The target is inorganic diphosphatase.

Target sequence: MNIPSKYWDFLTRLVTGSEIVIDRPKGSAHPRYPDFVYPLDYGYLKNTRSSDGDEVDVWLGSLNDKNINGIICTADIEDRDVEIKLLLGCTIEEIVMIIDIHNQGTQAAFFIAH

Starting minibinder sequence: NSAGLTPEEKAEVAAAIVRLTSDIAILKRALATKGDQKAAGTRQNYKELVVEFTQRLKENKALQ

Modelled complex:
């Protein structure tokens, strides 16, 4: 897939210009599905806005350099929403885990690599 | 040298080749051992990443 470099450049500017807030730390339980434990830090970019009115969500991986690995595009038929989430500083093992997470139950997703 | 890469660019290409080679191997292992237990959408995305990273590997090797 050939996504224009300007899109990635602008996402990078949003990340570097925003505070990353982790509200679901690695090891914490999901508030609605307590059997789900977050395997990585999950949160959002403060002072950003996505199409649903909330901040842009991020997965934060284990690498020191928090470069954008890409985006995961999710569709949830139960919640009736479509979102994108940024993957930052993830290893390939972490990326494959996140793809799997977002393809369970009522959610489908695909990852687009940077 | 109008066709040459800088030393920094050559180092970046070599590092990309190492990373892509490792990432492709990890994705292929996930398809071979864990992919059969995963949703069809997950398996398809792993396959697409293998295809894309293999193309990037080819492009980087062509720059050496």
């Amino acid at each position: 897939m050939n996504i224009p470099s300007k899109y990635w450049d602008f996402l990078t500017r949003l990340v570097t210009g925003s505070e990353i807030v982790i509200d679901r730390p690695k090891g914490s339980a999901h508030p609605r599905y307590p059997d789900f434990v977050y395997p990585l830090d999950y949160g959002y970019l403060k002072n950003t806005r996505s199409s649903d009115g909330d901040e842009v969500d991020v997965w934060l991986g284990s690498l020191n350099d928090k470069n954008i690995n890409g985006i995961i595009c999710t569709a949830d038929i139960e919640d009736r929403d479509v979102e994108i989430k940024l993957l930052l500083g993830c290893t390939i093992e972490e990326i494959v885990m996140i793809i799997d997470i977002h393809n369970q139950g009522t959610q489908a997703a695909f990852f687009i690599a940077h | 040298n109008s066709a040459g890469l800088t030393p920094e660019e050559k180092a970046e290409v070599a590092a990309a080749i190492v990373r892509l080679t490792s990432d492709i191997a990890i994705l292929k292992r996930a398809l071979a051992t864990k992919g059969d237990q995963k949703a069809a959408g997950t398996r398809q995305n792993y396959k697409e990443l293998v295809v894309e990273f293999t193309q990037r590997l080819k492009e980087n090797k062509a720059l050496q």

All structures and binding effects described here came from computation rather than measurement.

The first design made Thr42→His in the binder's second helix, where threonine lay against target Ile99 and Asp100. Swapped into the starting sequence, the change greatly impaired predicted binding. No reliable complex emerged, perhaps because an imidazole ring was too bulky so close to the target helix.

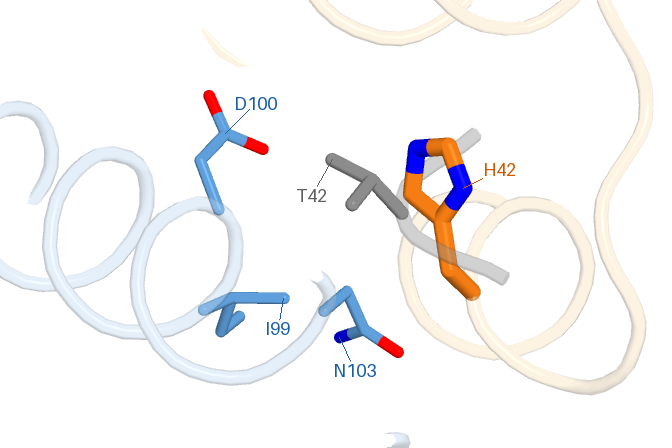
Thr42→His near target Ile99, Asp100 and Asn103, with the old side chain gray, the new one orange and target residues blue. In every panel, a dashed line is a polar contact in that particular model; a bond that most other predictions lack is treated as absent in the text.

Asn45→Trp + Tyr46→Val altered the same helix. Asn45 had touched target Ile99, Phe110 and Phe111, hydrogen-bonding to the Phe111 backbone; Tyr46 had touched target Val96 and Ile99, hydrogen-bonding to the Val96 backbone. Under these substitutions, predicted affinity moved upward, and the design became the running best. Trp45 met target Phe110 and bonded to the Ala109 backbone, while Val46 touched only target Val96. Target Asp100 lost its salt bridge to binder Lys38 but gained hydrogen bonds from binder Ala39 and Thr42, and binder Phe53 reached target Ile92. The binder may have settled into a better fit, though neither substitution could yet be credited.

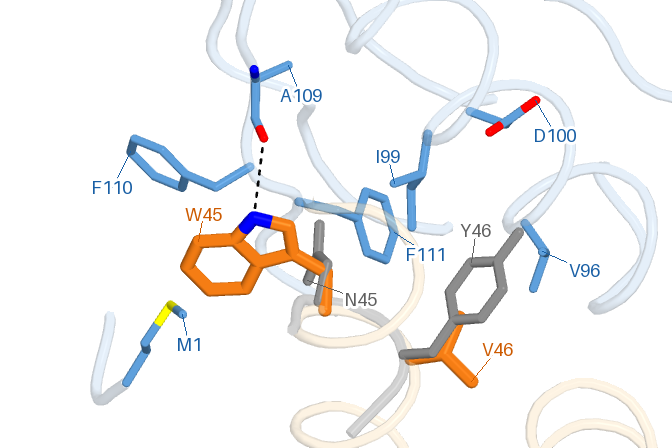
Asn45→Trp + Tyr46→Val among target residues including Val96, Ile99, Ala109, Phe110 and Phe111.

Glu48→Leu + Phe53→Val replaced a glutamate with no lasting target contact and a ring resting on target Ile92 and Ala113. As a variant of the running best, this was predicted to be a far weaker binder. It could not be placed with confidence; loss of the ring's hydrophobic packing was the likelier cause.

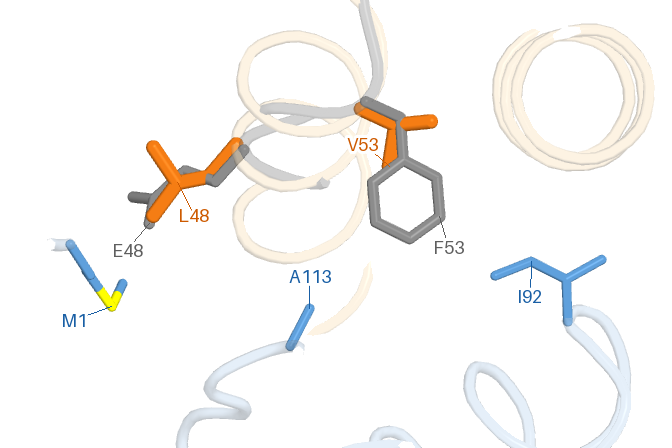
Glu48→Leu + Phe53→Val laid onto the earlier pose, near target Met1, Ile92 and Ala113.

Asp23→Leu + Lys38→Tyr changed a first-helix residue touching target Ile92 and a loop residue touching target Asp100. In this binder, the pair reduced modelled binding. Leu23 still met target Ile92, but binder Phe53 no longer did, and Tyr38 lay on target Val96 instead of Asp100. Either substitution could have disturbed the fit.

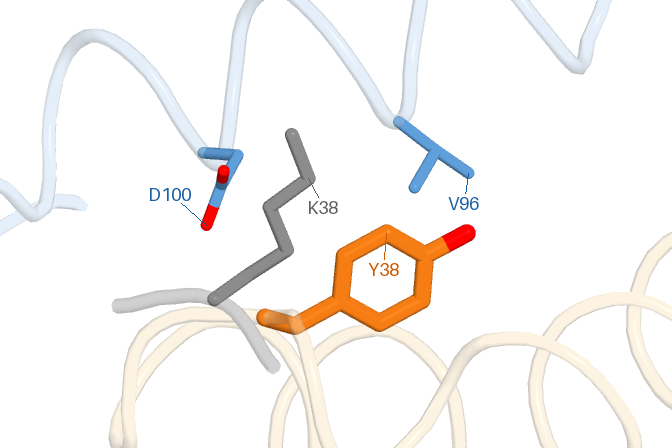
Lys38→Tyr beside target Val96 and Asp100.

Ile26→Ala + Phe53→Ile shortened one side chain on each helix. Ile26 had touched target Ile92 and Glu93, and Phe53 target Ile92 and Ala113. Against the target, the pair made for a much worse predicted binder. No dependable pose remained, plausibly because too much hydrophobic surface was removed around target Ile92.

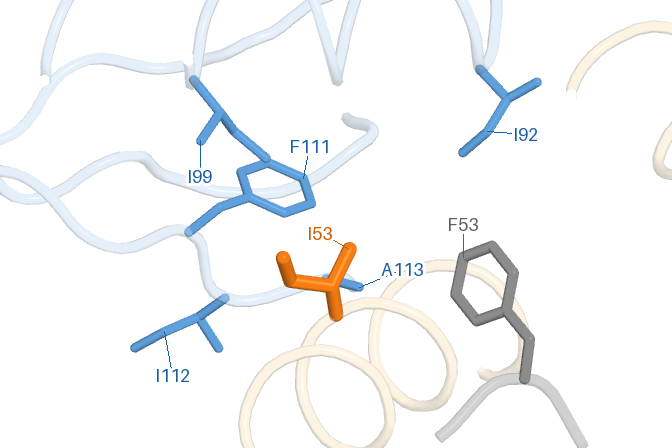
Phe53→Ile laid onto the earlier pose, with target residues including Ile92, Phe111 and Ala113.

Trp45→Asn removed the indole that touched target Phe110 and bonded to the Ala109 backbone. Swapped into the running best, it severely impaired computed binding, and the pose became uncertain. This variant was simply the starting sequence with Val46, so the earlier gain appeared to depend on tryptophan in that setting.

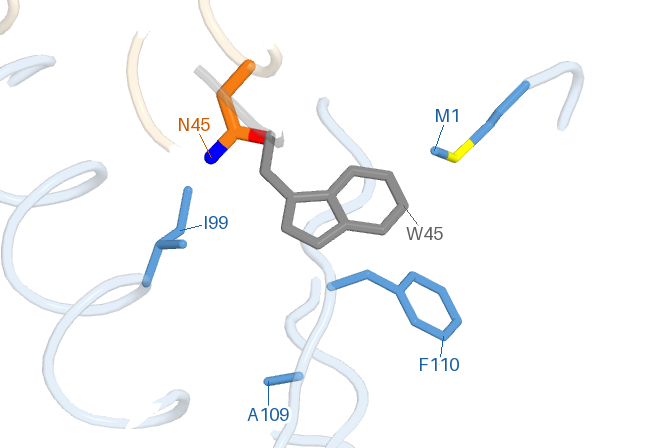
Trp45→Asn laid onto the earlier pose, near target Met1, Ile99, Ala109 and Phe110.

Leu49→Phe enlarged a second-helix residue lying against target Phe111. Under this substitution, predicted affinity fell steeply. No convincing complex formed, suggesting that the space beside the target strand accepted leucine but not a larger, rigid ring.

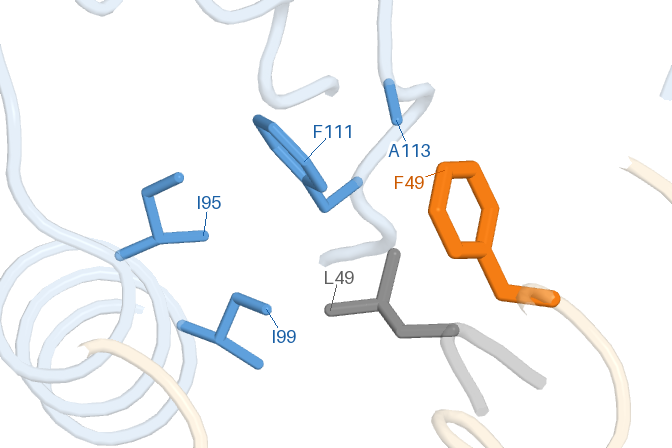
Leu49→Phe laid onto the earlier pose, among target Ile95, Ile99, Phe111 and Ala113.

Lys38→Leu removed a charge from the loop where it touched target Asp100. The variant was predicted to be a far stronger binder and became the running best. Leu38 kept that contact, while binder Trp45 lost its bond to target Ala109 and binder Phe53 left target Ile92. These contacts did not explain the gain. With the salt bridge already gone, leucine may have been less costly to bury than lysine.

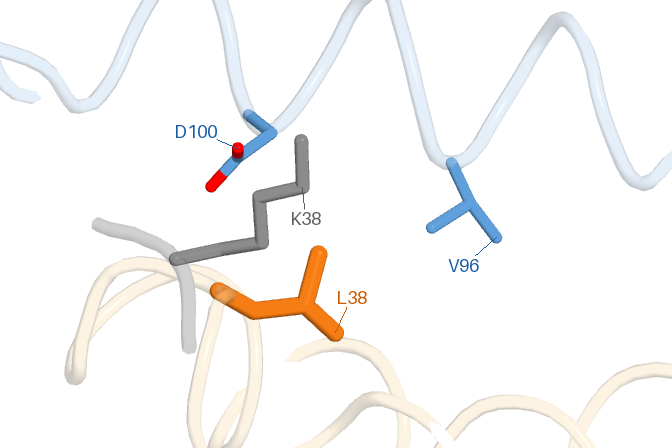
Lys38→Leu beside target Val96 and Asp100.

Ala39→Gly trimmed a loop residue that touched target Asn103 and hydrogen-bonded through its backbone to target Asp100. In this binder, the substitution sharply reduced expected binding. The bond survived and binder Trp45 gained target Ile99, but the Asn103 contact vanished, as did that between binder Leu38 and target Asp100. Glycine probably loosened the loop.

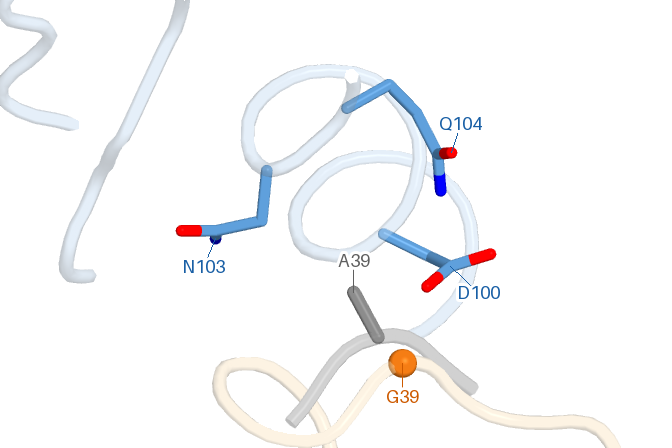
Ala39→Gly near target Asp100, Asn103 and Gln104.

Ala32→Lys + Lys61→Leu changed one position on each helix, neither in steady contact with the target. The pair made for an essentially unchanged binder in the prediction and was not kept. The new residues also stayed out of the interface, which likely explained the result.

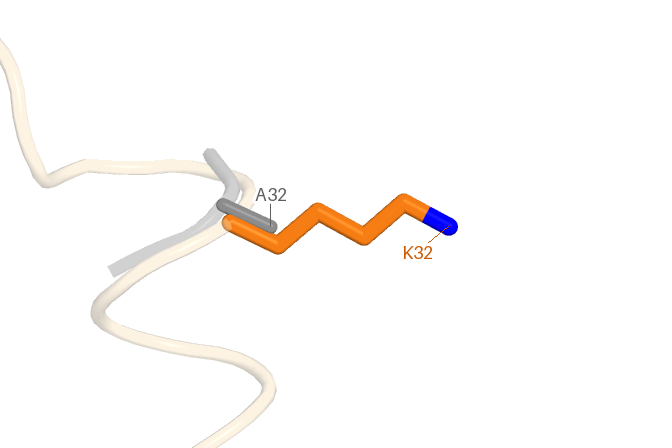
Ala32→Lys, with no target residue near enough to draw.

Ala39→Leu + Gly41→Ile enlarged the loop alanine, which met target Asp100 and Asn103, and a second-helix glycine that grazed target Asn103. Swapped into the running best, the pair greatly impaired modelled binding. No trustworthy pose was found; either side chain might have crowded the end of the target helix.

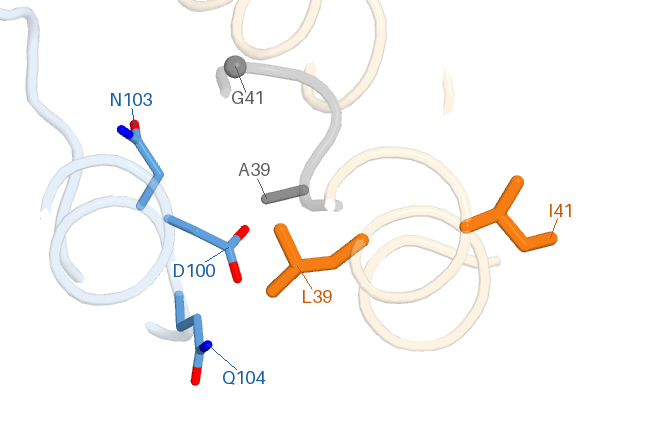
Ala39→Leu + Gly41→Ile near target Asp100, Asn103 and Gln104.

Trp45→Asn was then made in the Leu38 background, where tryptophan touched target Phe110 and Phe111 and bonded to the Phe111 backbone. Predicted affinity moved upward, giving a new running best. Asn45 kept these interactions and added target Ile99, so its compact amide may have fitted the strand edge more closely. The same substitution had been very damaging alongside binder Lys38, which suggested that the preferred residue here depended on how the loop seated the binder.

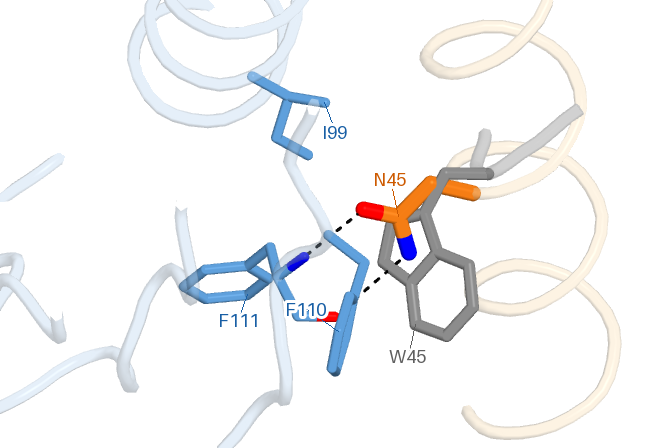
Trp45→Asn beside target Ile99, Phe110 and Phe111.

Thr42→Glu replaced the threonine that touched target Ile99 and Asp100 and hydrogen-bonded to the latter. As a variant of the running best, it was computed to be a much weaker binder. Glu42 touched both and reached target Asn103, but put a negative charge beside the aspartate, and binder Leu38 and Ala39 lost their contacts. Repulsion probably pushed the loop away.

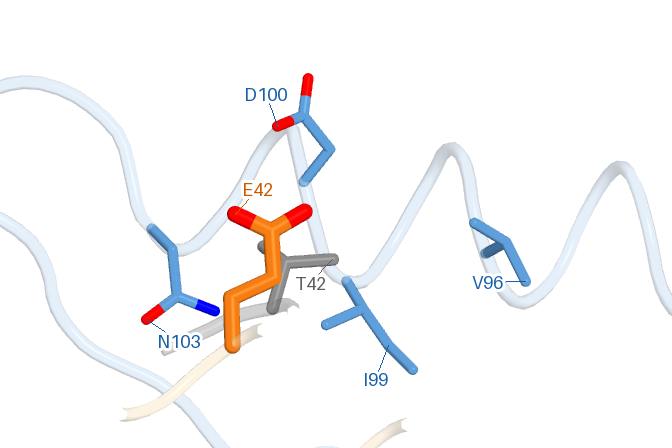
Thr42→Glu among target Val96, Ile99, Asp100 and Asn103.

Glu52→Val altered a second-helix residue that only brushed target Met1. In this binder, it did not appreciably alter predicted binding, and the running best stood. Valine made no lasting target contact, consistent with a peripheral position.

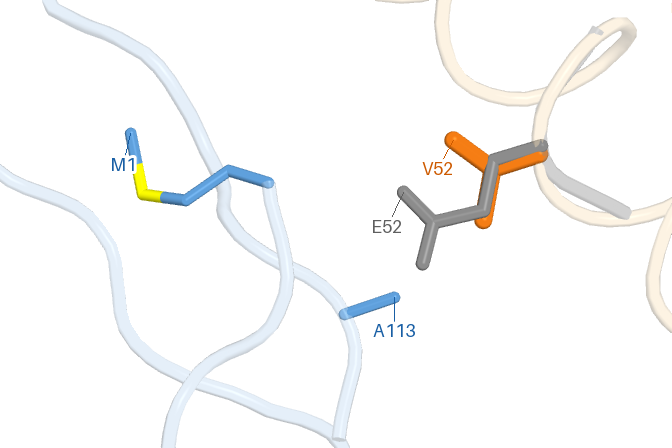
Glu52→Val near target Met1 and Ala113.

Val46→Trp placed an indole where valine rested on target Val96. Against the target, this made for a worse predicted binder. Trp46 touched target Val96 and Ile99 and bonded to the Val96 backbone, but binder Leu38 and Ala39 lost their hold on the target. The local gains apparently did not repay the loop's losses.

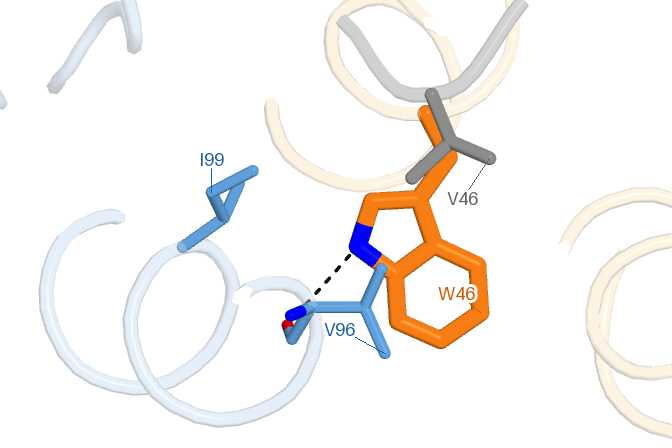
Val46→Trp beside target Val96 and Ile99.

Glu8→Ala removed a first-helix charge with no persistent target contact. Swapped into the running best, it left computed binding about the same and was not carried forward. Alanine made no steady contact either, so the position probably mattered little.

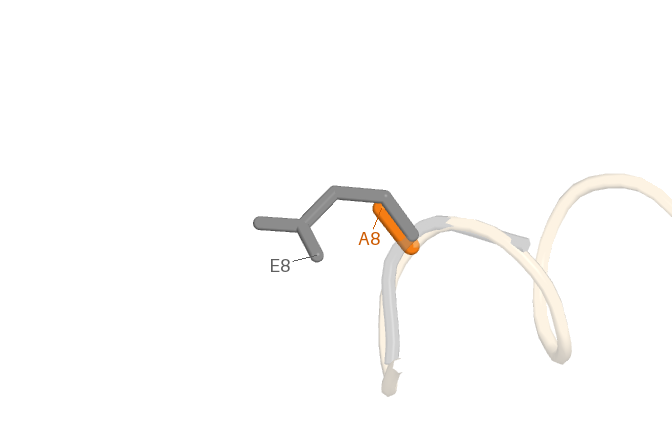
Glu8→Ala, with no target residue close enough to show.

Ala39→Leu + Phe53→Arg replaced the alanine at target Asp100 and Asn103 and the ring on target Ala113. Under these substitutions, predicted affinity moved far downward, and no reliable pose remained. Crowding at the loop, a charge at a hydrophobic contact, or both could have been responsible.

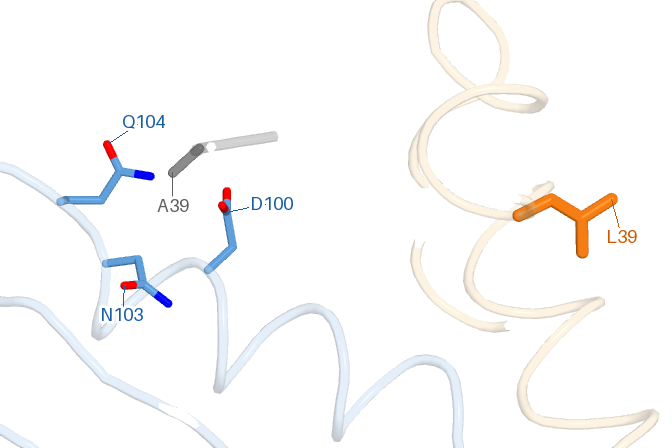
Ala39→Leu laid onto the earlier pose, near target Asp100, Asn103 and Gln104.

The best design overall differed from the start by Lys38→Leu + Tyr46→Val, position 45 having returned to asparagine. It was predicted to bind far better than the start, with a confidently modelled interface.

Final sequence: NSAGLTPEEKAEVAAAIVRLTSDIAILKRALATKGDQLAAGTRQNVKELVVEFTQRLKENKALQ

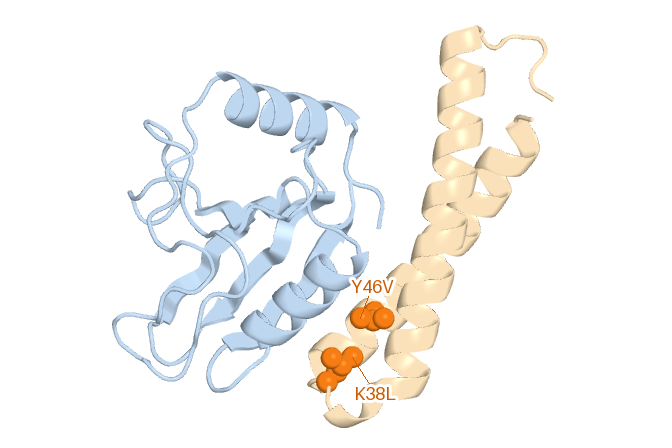
The final complex, with the target pale blue, the binder pale orange and the side chains of Lys38→Leu + Tyr46→Val as orange spheres.

The predictions favored a binder fitted closely to the target helix from Ile92 to Asn103 and to the neighboring strand. Around target Asp100, they preferred leucine at binder position 38, alanine at 39 and a small, hydrogen-bonding threonine at 42. With Leu38 present, binder Asn45 suited the backbone of target Phe111, and compact Val46 suited target Val96. Binder Asp23, Ile26 and Leu27 covered target Ile92, while hydrophobic Leu49 and Phe53 met target Phe111 and Ala113. Binder Arg56, never varied, bonded to the backbone of target Ala113 and His114.

The predictions disfavored histidine or glutamate at binder position 42, glycine at 39, tryptophan at 46 and phenylalanine at 49. Enlarging Ala39 or replacing Phe53 also fared badly, though only paired substitutions tested these. Changes away from the interface made little difference, and added contacts were no advantage when the binder's loop lost its hold on target Asp100.